# Mutating a nanobody against pyridoxamine 5'-phosphate oxidase

The target, pyridoxamine 5'-phosphate oxidase from Nocardioides: MSIPVDVADLEQALADFGAGYLMTIGSGGRVKVVTVEPTVSDGVVVVSGPGKGTIANLAGNANVTLVFPPVLPKGFTLLVDGTAEAAGEDVRIAPSGAVLHRPAMHADGPPPPSSAGEQTDSCGNDCAPVTSTA

The starting nanobody, numbered sequentially along its chain: QVQLQESGGGLVQPGGSLRLSCAASGSISSIFFMGWYRQAPGKQRELVAAIFRGGWRYYADSVKGRFTISRDNAKNTVYLQMNSLKPEDTAVYYCTAFDLSSGDEYWGQGTQVTVSS

The two are predicted to dock like this:
Amino acid sequence: MSIPVDVADLEQALADFGAGYLMTIGSGGRVKVVTVEPTVSDGVVVVSGPGKGTIANLAGNANVTLVFPPVLPKGFTLLVDGTAEAAGEDVRIAPSGAVLHRPAMHADGPPPPSSAGEQTDSCGNDCAPVTSTA
Amino acid sequence: QVQLQESGGGLVQPGGSLRLSCAASGSISSIFFMGWYRQAPGKQRELVAAIFRGGWRYYADSVKGRFTISRDNAKNTVYLQMNSLKPEDTAVYYCTAFDLSSGDEYWGQGTQVTVSS
């Protein structure tokens, strides 16, 4: 399940998330991932001090992705694509697209009827719960 | 157990308005989002609008500028104001809620909206 996020709404959407991961691509094609707590200022995502390796990657490839994991196990991941530039020890990212994503066992179908009066906390409307029938 | 009850559907002429309500009952402590899907006969369900805990509102392009979602947190109720209705808005409208405390997604029974001249 994917819900597009207008980049103009990114600051507001980000309010429901914690720390994330900044992904950059090195000269050999290897992805480098670092934990970040970015802020949004005038439509620009600002990452303070992500490290020299991350900044060095931008010289070869300015395309980056931010991943904000769900706050709870069955929640949404916020994915942000953009282009980045170094600003001293910081990184400034111009976002180009964003989406809320959640794995779906069944895309866009009607929910199954509730049966034994229990629904597991771990799945959407198309999962078989571990504890559902007891 | 949480239940969602939709209301406010019905028959309306093109250009008319309807307001849908979705009231949550039971043990909902913290909602990540509430939203509205619709399903026309023979079509897949599509997300129409959603309101998130942080206040962000999503609208499908087909309804942007015509539909407005809002929430009354004291009543655990979400509203969909549907203006300038078109025949292509004819569908069953389903309320959904995602509760952060339980990690569960809840669905209503659906309410029929028919836009016909």
């Amino acid at each position: 399940m994917s819900i597009p996020v207008d980049v103009a709404d990114l600051e507001q959407a980000l309010a429901d998330f914690g720390a994330g991961y900044l992904m950059t691509i090195g000269s050999g094609g290897r992805v480098k991932v670092v934990t970040v707590e970015p802020t949004v200022s005038d439509g620009v995502v600002v990452v303070s001090g992500p490290g020299k390796g991350t900044i060095a990657n931008l010289a070869g490839n300015a395309n980056v992705t931010l991943v904000f994991p769900p706050v709870l196990p069955k929640g949404f991941t916020l994915l942000v694509d953009g282009t980045a530039e170094a600003a001293g020890e910081d990184v400034r990212i111009a976002p180009s697209g964003a989406v809320l994503h959640r794995p779906a066992m069944h895309a866009d179908g009607p929910p199954p009827p509730s049966s034994a009066g229990e629904q597991t906390d771990s799945c959407g409307n198309d999962c078989a719960p571990v504890t559902s029938t007891a | 157990q949480v239940q969602l009850q939709e209301s406010g559907g019905g028959l309306v002429q093109p250009g008319g308005s309807l307001r849908l309500s979705c009231a949550a009952s039971g043990s909902i402590s913290s909602i990540f989002f509430m939203g509205w899907y619709r399903q026309a006969p023979g079509k897949q369900r599509e997300l129409v609008a959603a309101i998130f805990r942080g206040g962000w509102r999503y609208y499908a392009d087909s309804v942007k500028g015509r539909f407005t979602i809002s929430r009354d947190n004291a009543k655990n109720t979400v509203y969909l104001q549907m203006n300038s209705l078109k025949p292509e808005d004819t569908a069953v409208y389903y309320c959904t809620a995602f509760d952060l405390s339980s990690g569960d997604e809840y669905w209503g029974q659906g309410t029929q909206v028919t836009v016909s001249s």

None of these binders has been made or tested; every structure and binding effect is a computed prediction.

## 1. F33I in CDR1

Problem: In what direction, if any, would F33I move predicted binding to the target?

Solution: Sharply downward. The binder's Phe33 rests against Phe76 in a target loop, and with isoleucine there the model finds no reliable way to dock the nanobody. A flat ring probably offers Phe76 a surface that a shorter, branched side chain cannot. Phe33 stays.

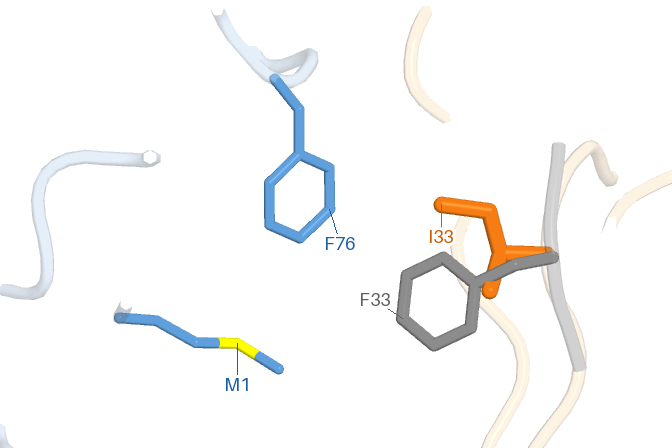
F33I on the earlier pose near target Met1 and Phe76, with the old side chain gray, the new one orange and target residues blue. Throughout, dashed lines are the polar contacts of just the one model drawn; only those that persist from model to model count as bonds in the text.

## 2. S102T in CDR3

Problem: What would you expect S102T to do to binding strength, if anything?

Solution: Probably strengthen it. The binder's Ser102 has no lasting contact with the target, and threonine only grazes the target's Lys74. That hardly explains the gain, though the added methyl group may help steady CDR3. This mutant becomes the current lead.

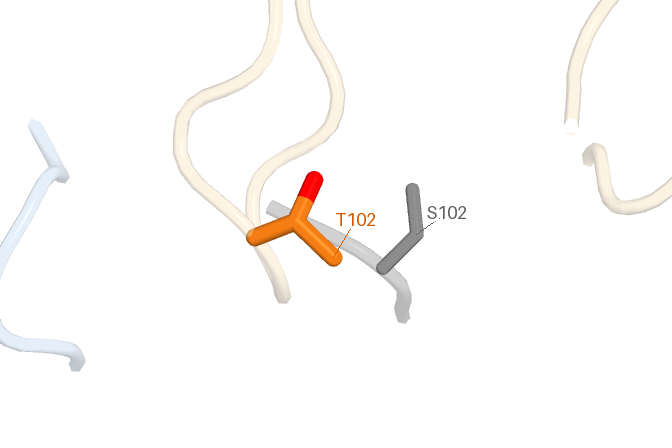
S102T, with the old binder overlaid on the new pose and no target residue near enough to draw.

## 3. E105N in CDR3

Problem: Up, down, or flat: predicted binding after E105N?

Solution: Far down. In the current lead, the binder's Glu105 forms a salt bridge with Arg102 on a target strand. Asparagine is shorter and uncharged, and the mutant has no dependable docked pose. Losing the charge, the reach or both may be responsible, and glutamate is kept.

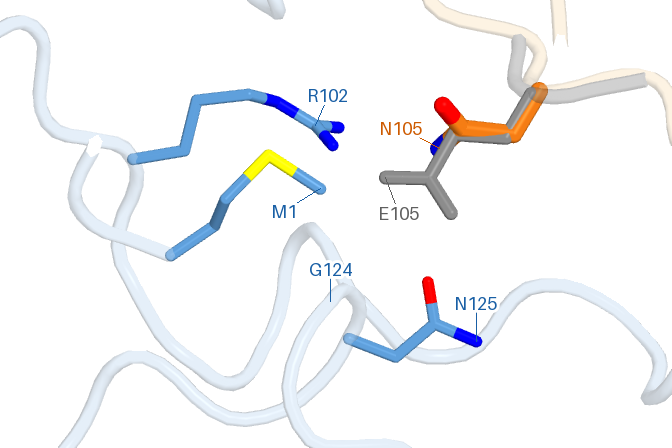
E105N on the earlier pose, with target Met1, Arg102, Gly124 and Asn125.

## 4. F32L in CDR1

Problem: Which way, if at all, would F32L shift modelled binding?

Solution: Steeply downward. The binder's Phe32 lies against the target's Asp16, Phe76 and Leu100. Leucine keeps only Asp16, leaving a greasy side chain beside a charged one and out of touch with its nonpolar partners. That likely accounts for the drop, and the mutation is discarded.

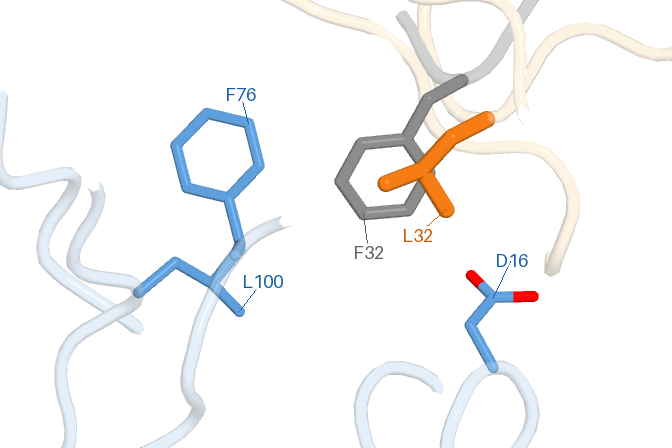
F32L beside target Asp16, Phe76 and Leu100.

## 5. F98L in CDR3

Problem: What should we expect F98L to do to the strength of binding?

Solution: Probably weaken it. The binder's Phe98 sits against the target's Gly75, Phe76 and Arg102, whereas leucine makes no consistent contact. An aromatic face suits both a neighboring ring and arginine's flat, charged tip, which may be why leucine falls short.

Elsewhere, the binder's Gly54 and Trp56 gain hydrogen bonds, but its Phe33 and Phe52 lose the target's Ile3. The current lead keeps Phe98.

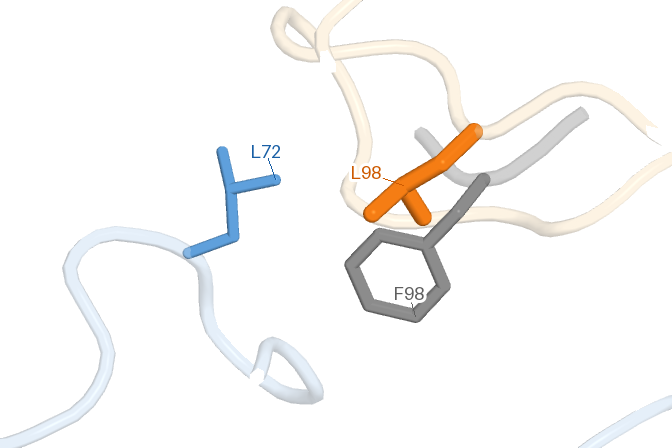
F98L near target Leu72, with the old binder overlaid on the new pose.

## 6. R53L in CDR2

Problem: Up, down, or flat: computed binding after R53L?

Solution: About flat. The binder's Arg53 has a salt bridge to Asp16 on a target helix, which leucine merely brushes. The pose shifts, and the binder's Phe32 loses its contacts, while its Lys64 pairs with target Asp6 and its Phe52 meets target Phe76. Gains and losses may roughly cancel, suggesting that the Arg53 bridge is replaceable. The current lead is unchanged.

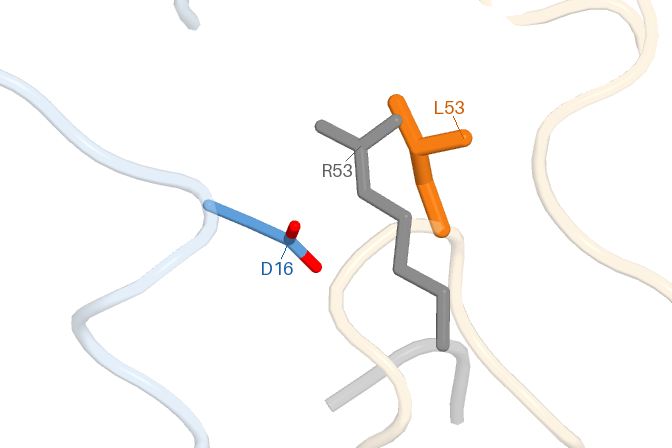
R53L next to target Asp16.

## 7. L100G in CDR3

Problem: In what direction, if any, would L100G move predicted binding?

Solution: Upward. The binder's Leu100 makes only glancing contact with target Leu72. With glycine, the backbone itself hydrogen-bonds to the backbone of target Lys74 and Gly75. Removing the bulky side chain plausibly lets the loops draw together.

The pose shifts too. The binder's Arg53 and Glu105 lose their salt bridges, while its Lys64 gains one with target Asp6 and its Gly54 backbone bonds to target Asp16. This mutant is now the current lead.

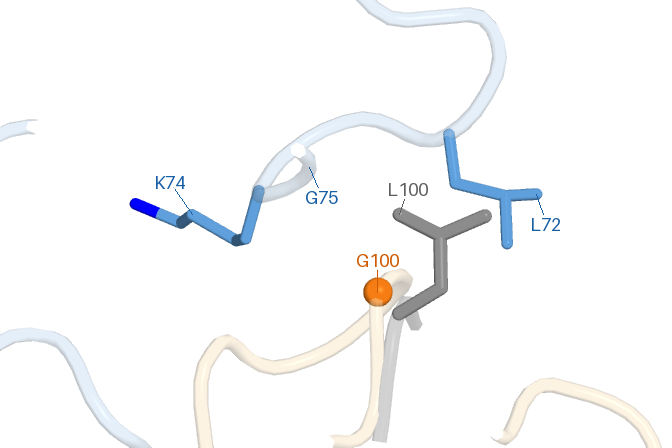
L100G with target Leu72, Lys74 and Gly75, the old binder overlaid on the new pose.

## 8. Y58R in CDR2

Problem: What effect, if any, would you expect Y58R to have on binding strength?

Solution: Probably weaken it a great deal. The binder's Tyr58 covers Ile3 and Pro4 on the strand at the target's N terminus. Arginine still touches Pro4 and adds a hydrogen bond to its backbone, but lets go of Ile3. This nonpolar patch seems to need a broad ring more than an extra polar bond, so Tyr58 stays.

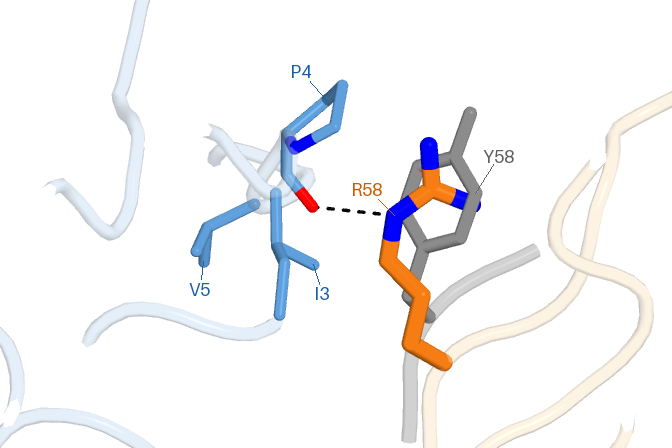
Y58R alongside target Ile3, Pro4 and Val5.

## 9. F32Y in CDR1

Problem: Up, down, or flat: modelled binding after F32Y?

Solution: Down. The binder's Phe32 now contacts the target's Asp16, Phe17 and Phe76. Tyrosine keeps Asp16 and Phe76 but loses Phe17. Its hydroxyl gains no hydrogen bond to the target and may be awkward to fit in this largely nonpolar spot. The mutation is dropped.

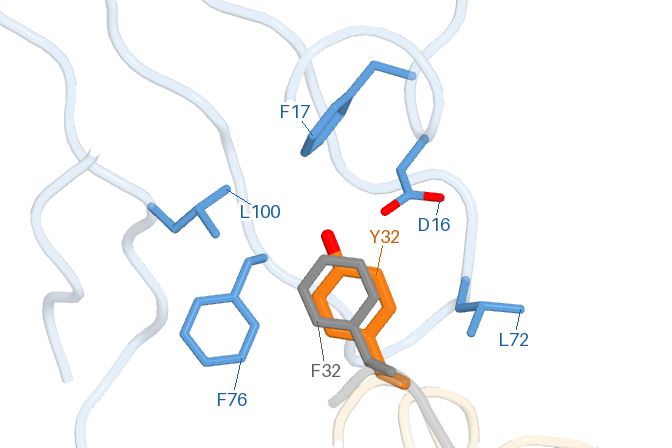
F32Y among target Asp16, Phe17, Leu72, Phe76 and Leu100.

## 10. Y106W in CDR3

Problem: Which way, if at all, would Y106W move computed binding?

Solution: Downward. Neither tyrosine nor tryptophan at binder position 106 keeps steady contact with the target, and the only addition is the binder's Tyr94 meeting target Pro113. The contacts do not explain this loss. Tyr106 is retained.

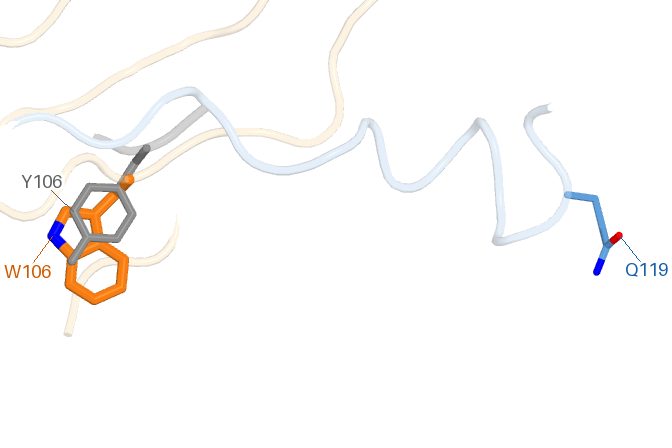
Y106W near target Gln119.

## 11. G103F in CDR3

Problem: What would you expect G103F to do to binding, if anything?

Solution: Probably weaken it severely. The binder's Gly103 only skims the target's Lys74 and Arg102, while phenylalanine spreads along the target loop from Leu72 to Gly75. But the pose moves, and the binder's Gly100 loses its backbone hydrogen bonds to that loop.

Although the binder's Arg53 regains its bridge to target Asp16, the new ring appears to displace something more valuable than it adds. Gly103 stays.

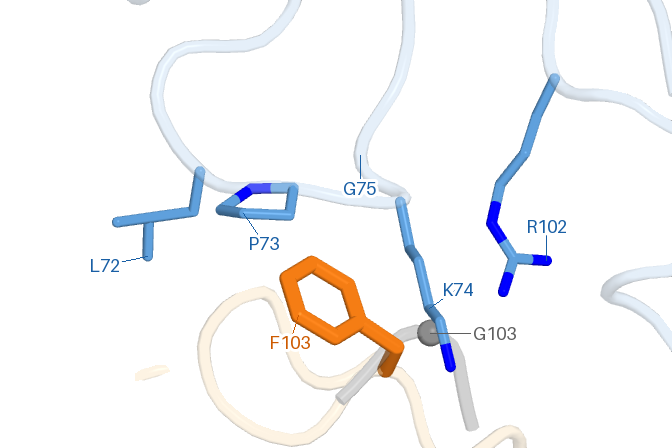
G103F with target Leu72, Pro73, Lys74, Gly75 and Arg102, the old binder overlaid on the new pose.

## 12. G100S in CDR3

Problem: Up, down, or flat: predicted binding after G100S?

Solution: Essentially flat. Like glycine, serine at binder position 100 makes backbone hydrogen bonds to target Lys74 and Gly75. It also rests on target Leu72, while the binder's Lys64 loses its bridge to target Asp6. Taken with the leucine result, this suggests that the position needs a small residue, though not necessarily glycine. The current lead keeps Gly100.

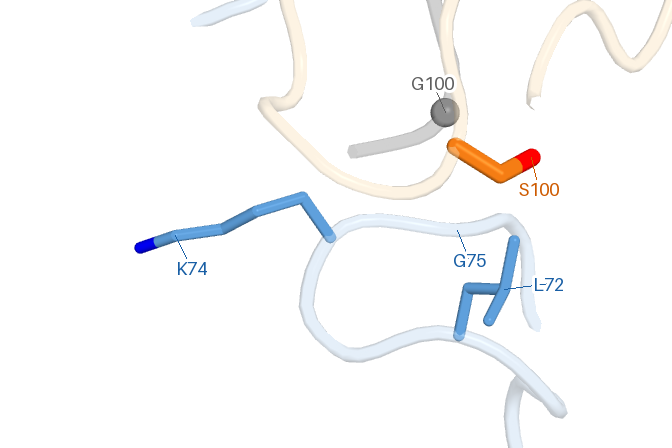
G100S beside target Leu72, Lys74 and Gly75.

## 13. F32I in CDR1

Problem: In what direction, if any, would F32I move modelled binding?

Solution: Upward. The binder's Phe32 touches target Asp16, Phe17 and Phe76, and isoleucine keeps just Phe76. Nearby, the binder's Trp56 gains contact with target Ile3 as its Phe33 gives it up.

The contacts alone do not explain the improvement. Isoleucine holds Phe76, which leucine lost, and lacks tyrosine's hydroxyl, so a compact nonpolar fit may be what counts. Leucine was tried before L100G, however, which blurs that comparison. This mutant becomes the current lead.

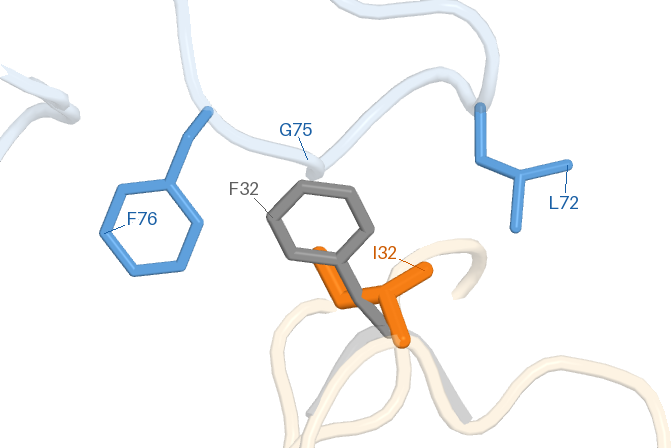
F32I with target Leu72, Gly75 and Phe76, the old binder overlaid on the new pose.

## 14. F52Y in CDR2

Problem: What should we expect F52Y to do to the strength of binding?

Solution: Probably weaken it drastically. The binder's Phe52 presses on Leu100 in a target strand, and with tyrosine the model cannot settle on a trustworthy complex. The only difference is a hydroxyl, which may lack room or a bonding partner in this nonpolar contact. Phe52 is kept.

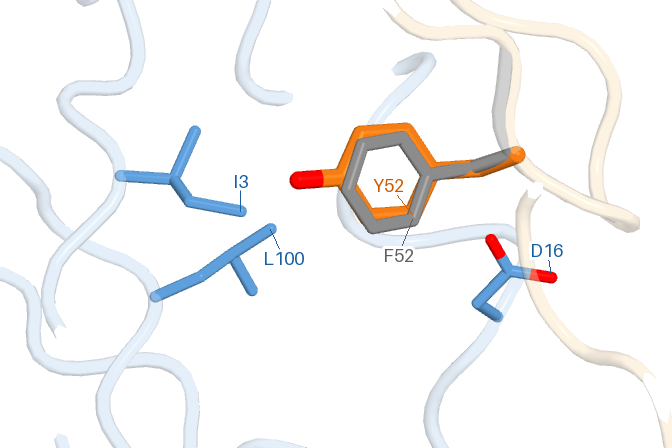
F52Y on the earlier pose, with target Ile3, Asp16 and Leu100.

## 15. R53Y in CDR2

Problem: Up, down, or flat: computed binding after R53Y?

Solution: Down. By now the binder's Arg53 only brushes target Asp16 and Leu72. Tyrosine keeps a faint touch on Asp16, and the pose shifts. Such light contacts say little about the cause, but since leucine was tolerated in an earlier lead, the stiff ring is a likelier culprit than the lost charge. Arg53 remains.

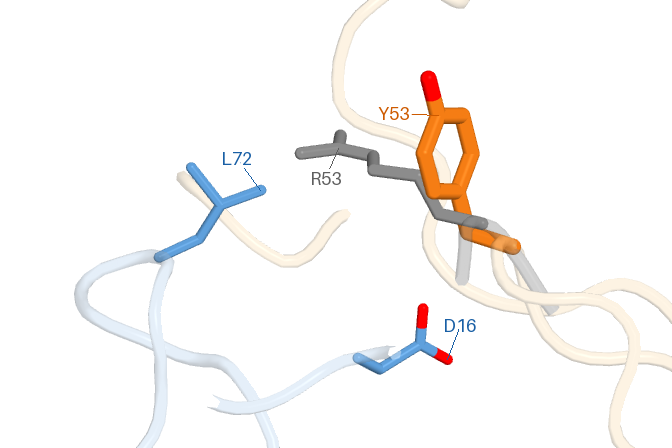
R53Y near target Asp16 and Leu72.

## 16. S101P in CDR3

Problem: Which way, if at all, would S101P shift predicted binding?

Solution: Strongly downward. The binder's Ser101 lightly touches target Leu72, Pro73 and Lys74. Proline sits more firmly on Leu72, but the neighboring Gly100 loses its backbone hydrogen bond to target Gly75, and the binder's Lys64 parts from target Asp6. Proline restricts backbone angles, so it may bend CDR3 out of its pairing with the target loop. Ser101 stays.

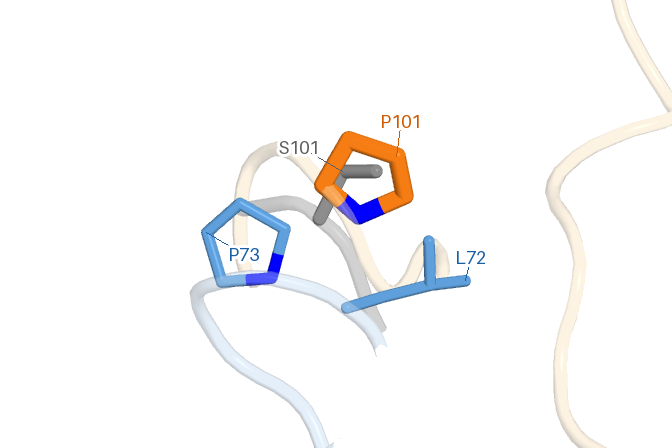
S101P beside target Leu72 and Pro73.

## 17. Y58G in CDR2

Problem: What would you expect Y58G to do to binding strength, if anything?

Solution: Probably weaken it greatly. Glycine removes the binder's ring from target Ile3 and Pro4 altogether, and no convincing docked pose emerges. Together with Y58R, this suggests that covering that patch helps anchor the nanobody. The current lead keeps Tyr58.

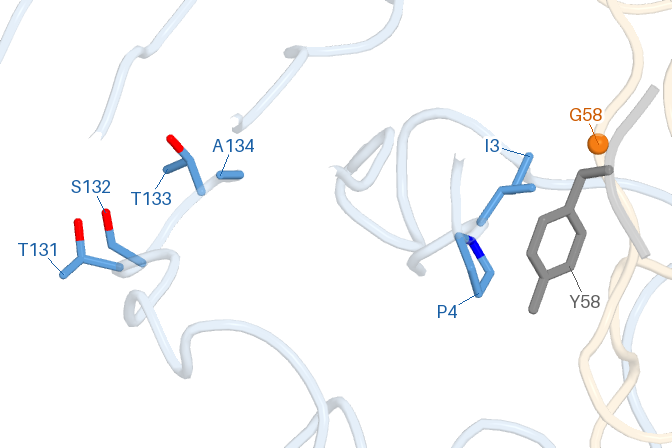
Y58G with target Ile3, Pro4, Thr131, Ser132, Thr133 and Ala134.

## What this target wants from a binder

The best design carries S102T, L100G and F32I. It has a confidently modelled interface and is predicted to bind far better than the starting nanobody.

Its sequence is: QVQLQESGGGLVQPGGSLRLSCAASGSISSIIFMGWYRQAPGKQRELVAAIFRGGWRYYADSVKGRFTISRDNAKNTVYLQMNSLKPEDTAVYYCTAFDGSTGDEYWGQGTQVTVSS

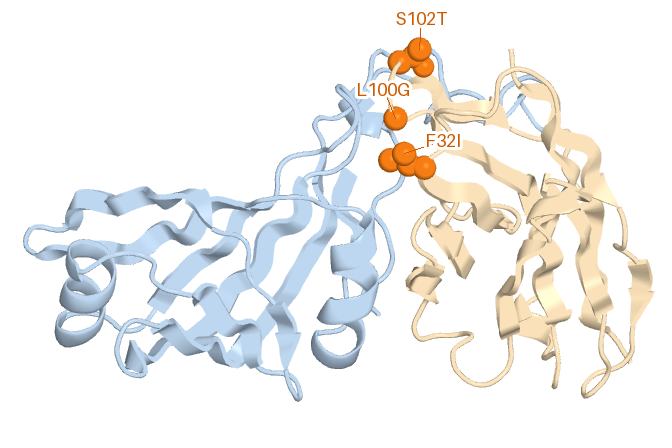
The final complex, with the target pale blue, the binder pale orange and the side chains that differ from the start as orange spheres.

The predictions favor aromatic side chains on the target's nonpolar patches: the binder's Phe33 on Phe76, its Phe98 on Phe76 and Arg102, its Phe52 on Leu100, and its Tyr58 on Ile3 and Pro4. The binder's Trp56, never mutated here, spans the target's N-terminal strand and nearby helix and hydrogen-bonds to Asp9. At binder position 32, isoleucine against target Phe76 fares best.

In CDR3, they favor glycine or serine at 100, where the backbone can pair with target Lys74 and Gly75, followed by Ser101, Thr102 and Gly103. Salt bridges come and go between poses: the binder's Lys64 ends up paired with target Asp6, while its Arg53 bridge appears dispensable. Its Glu105 ends up against target Met105 without its original bridge, yet is worth keeping given how poorly asparagine fared.

The predictions argue against trading the binder's rings at 33, 58 and 98 for nonaromatic residues, adding a ring hydroxyl at 32 or 52, or placing leucine at 32, tyrosine at 53 or tryptophan at 106. They also disfavor proline at 101 and bulk at 103, where added side-chain contact comes at the cost of backbone hydrogen bonding to the target loop.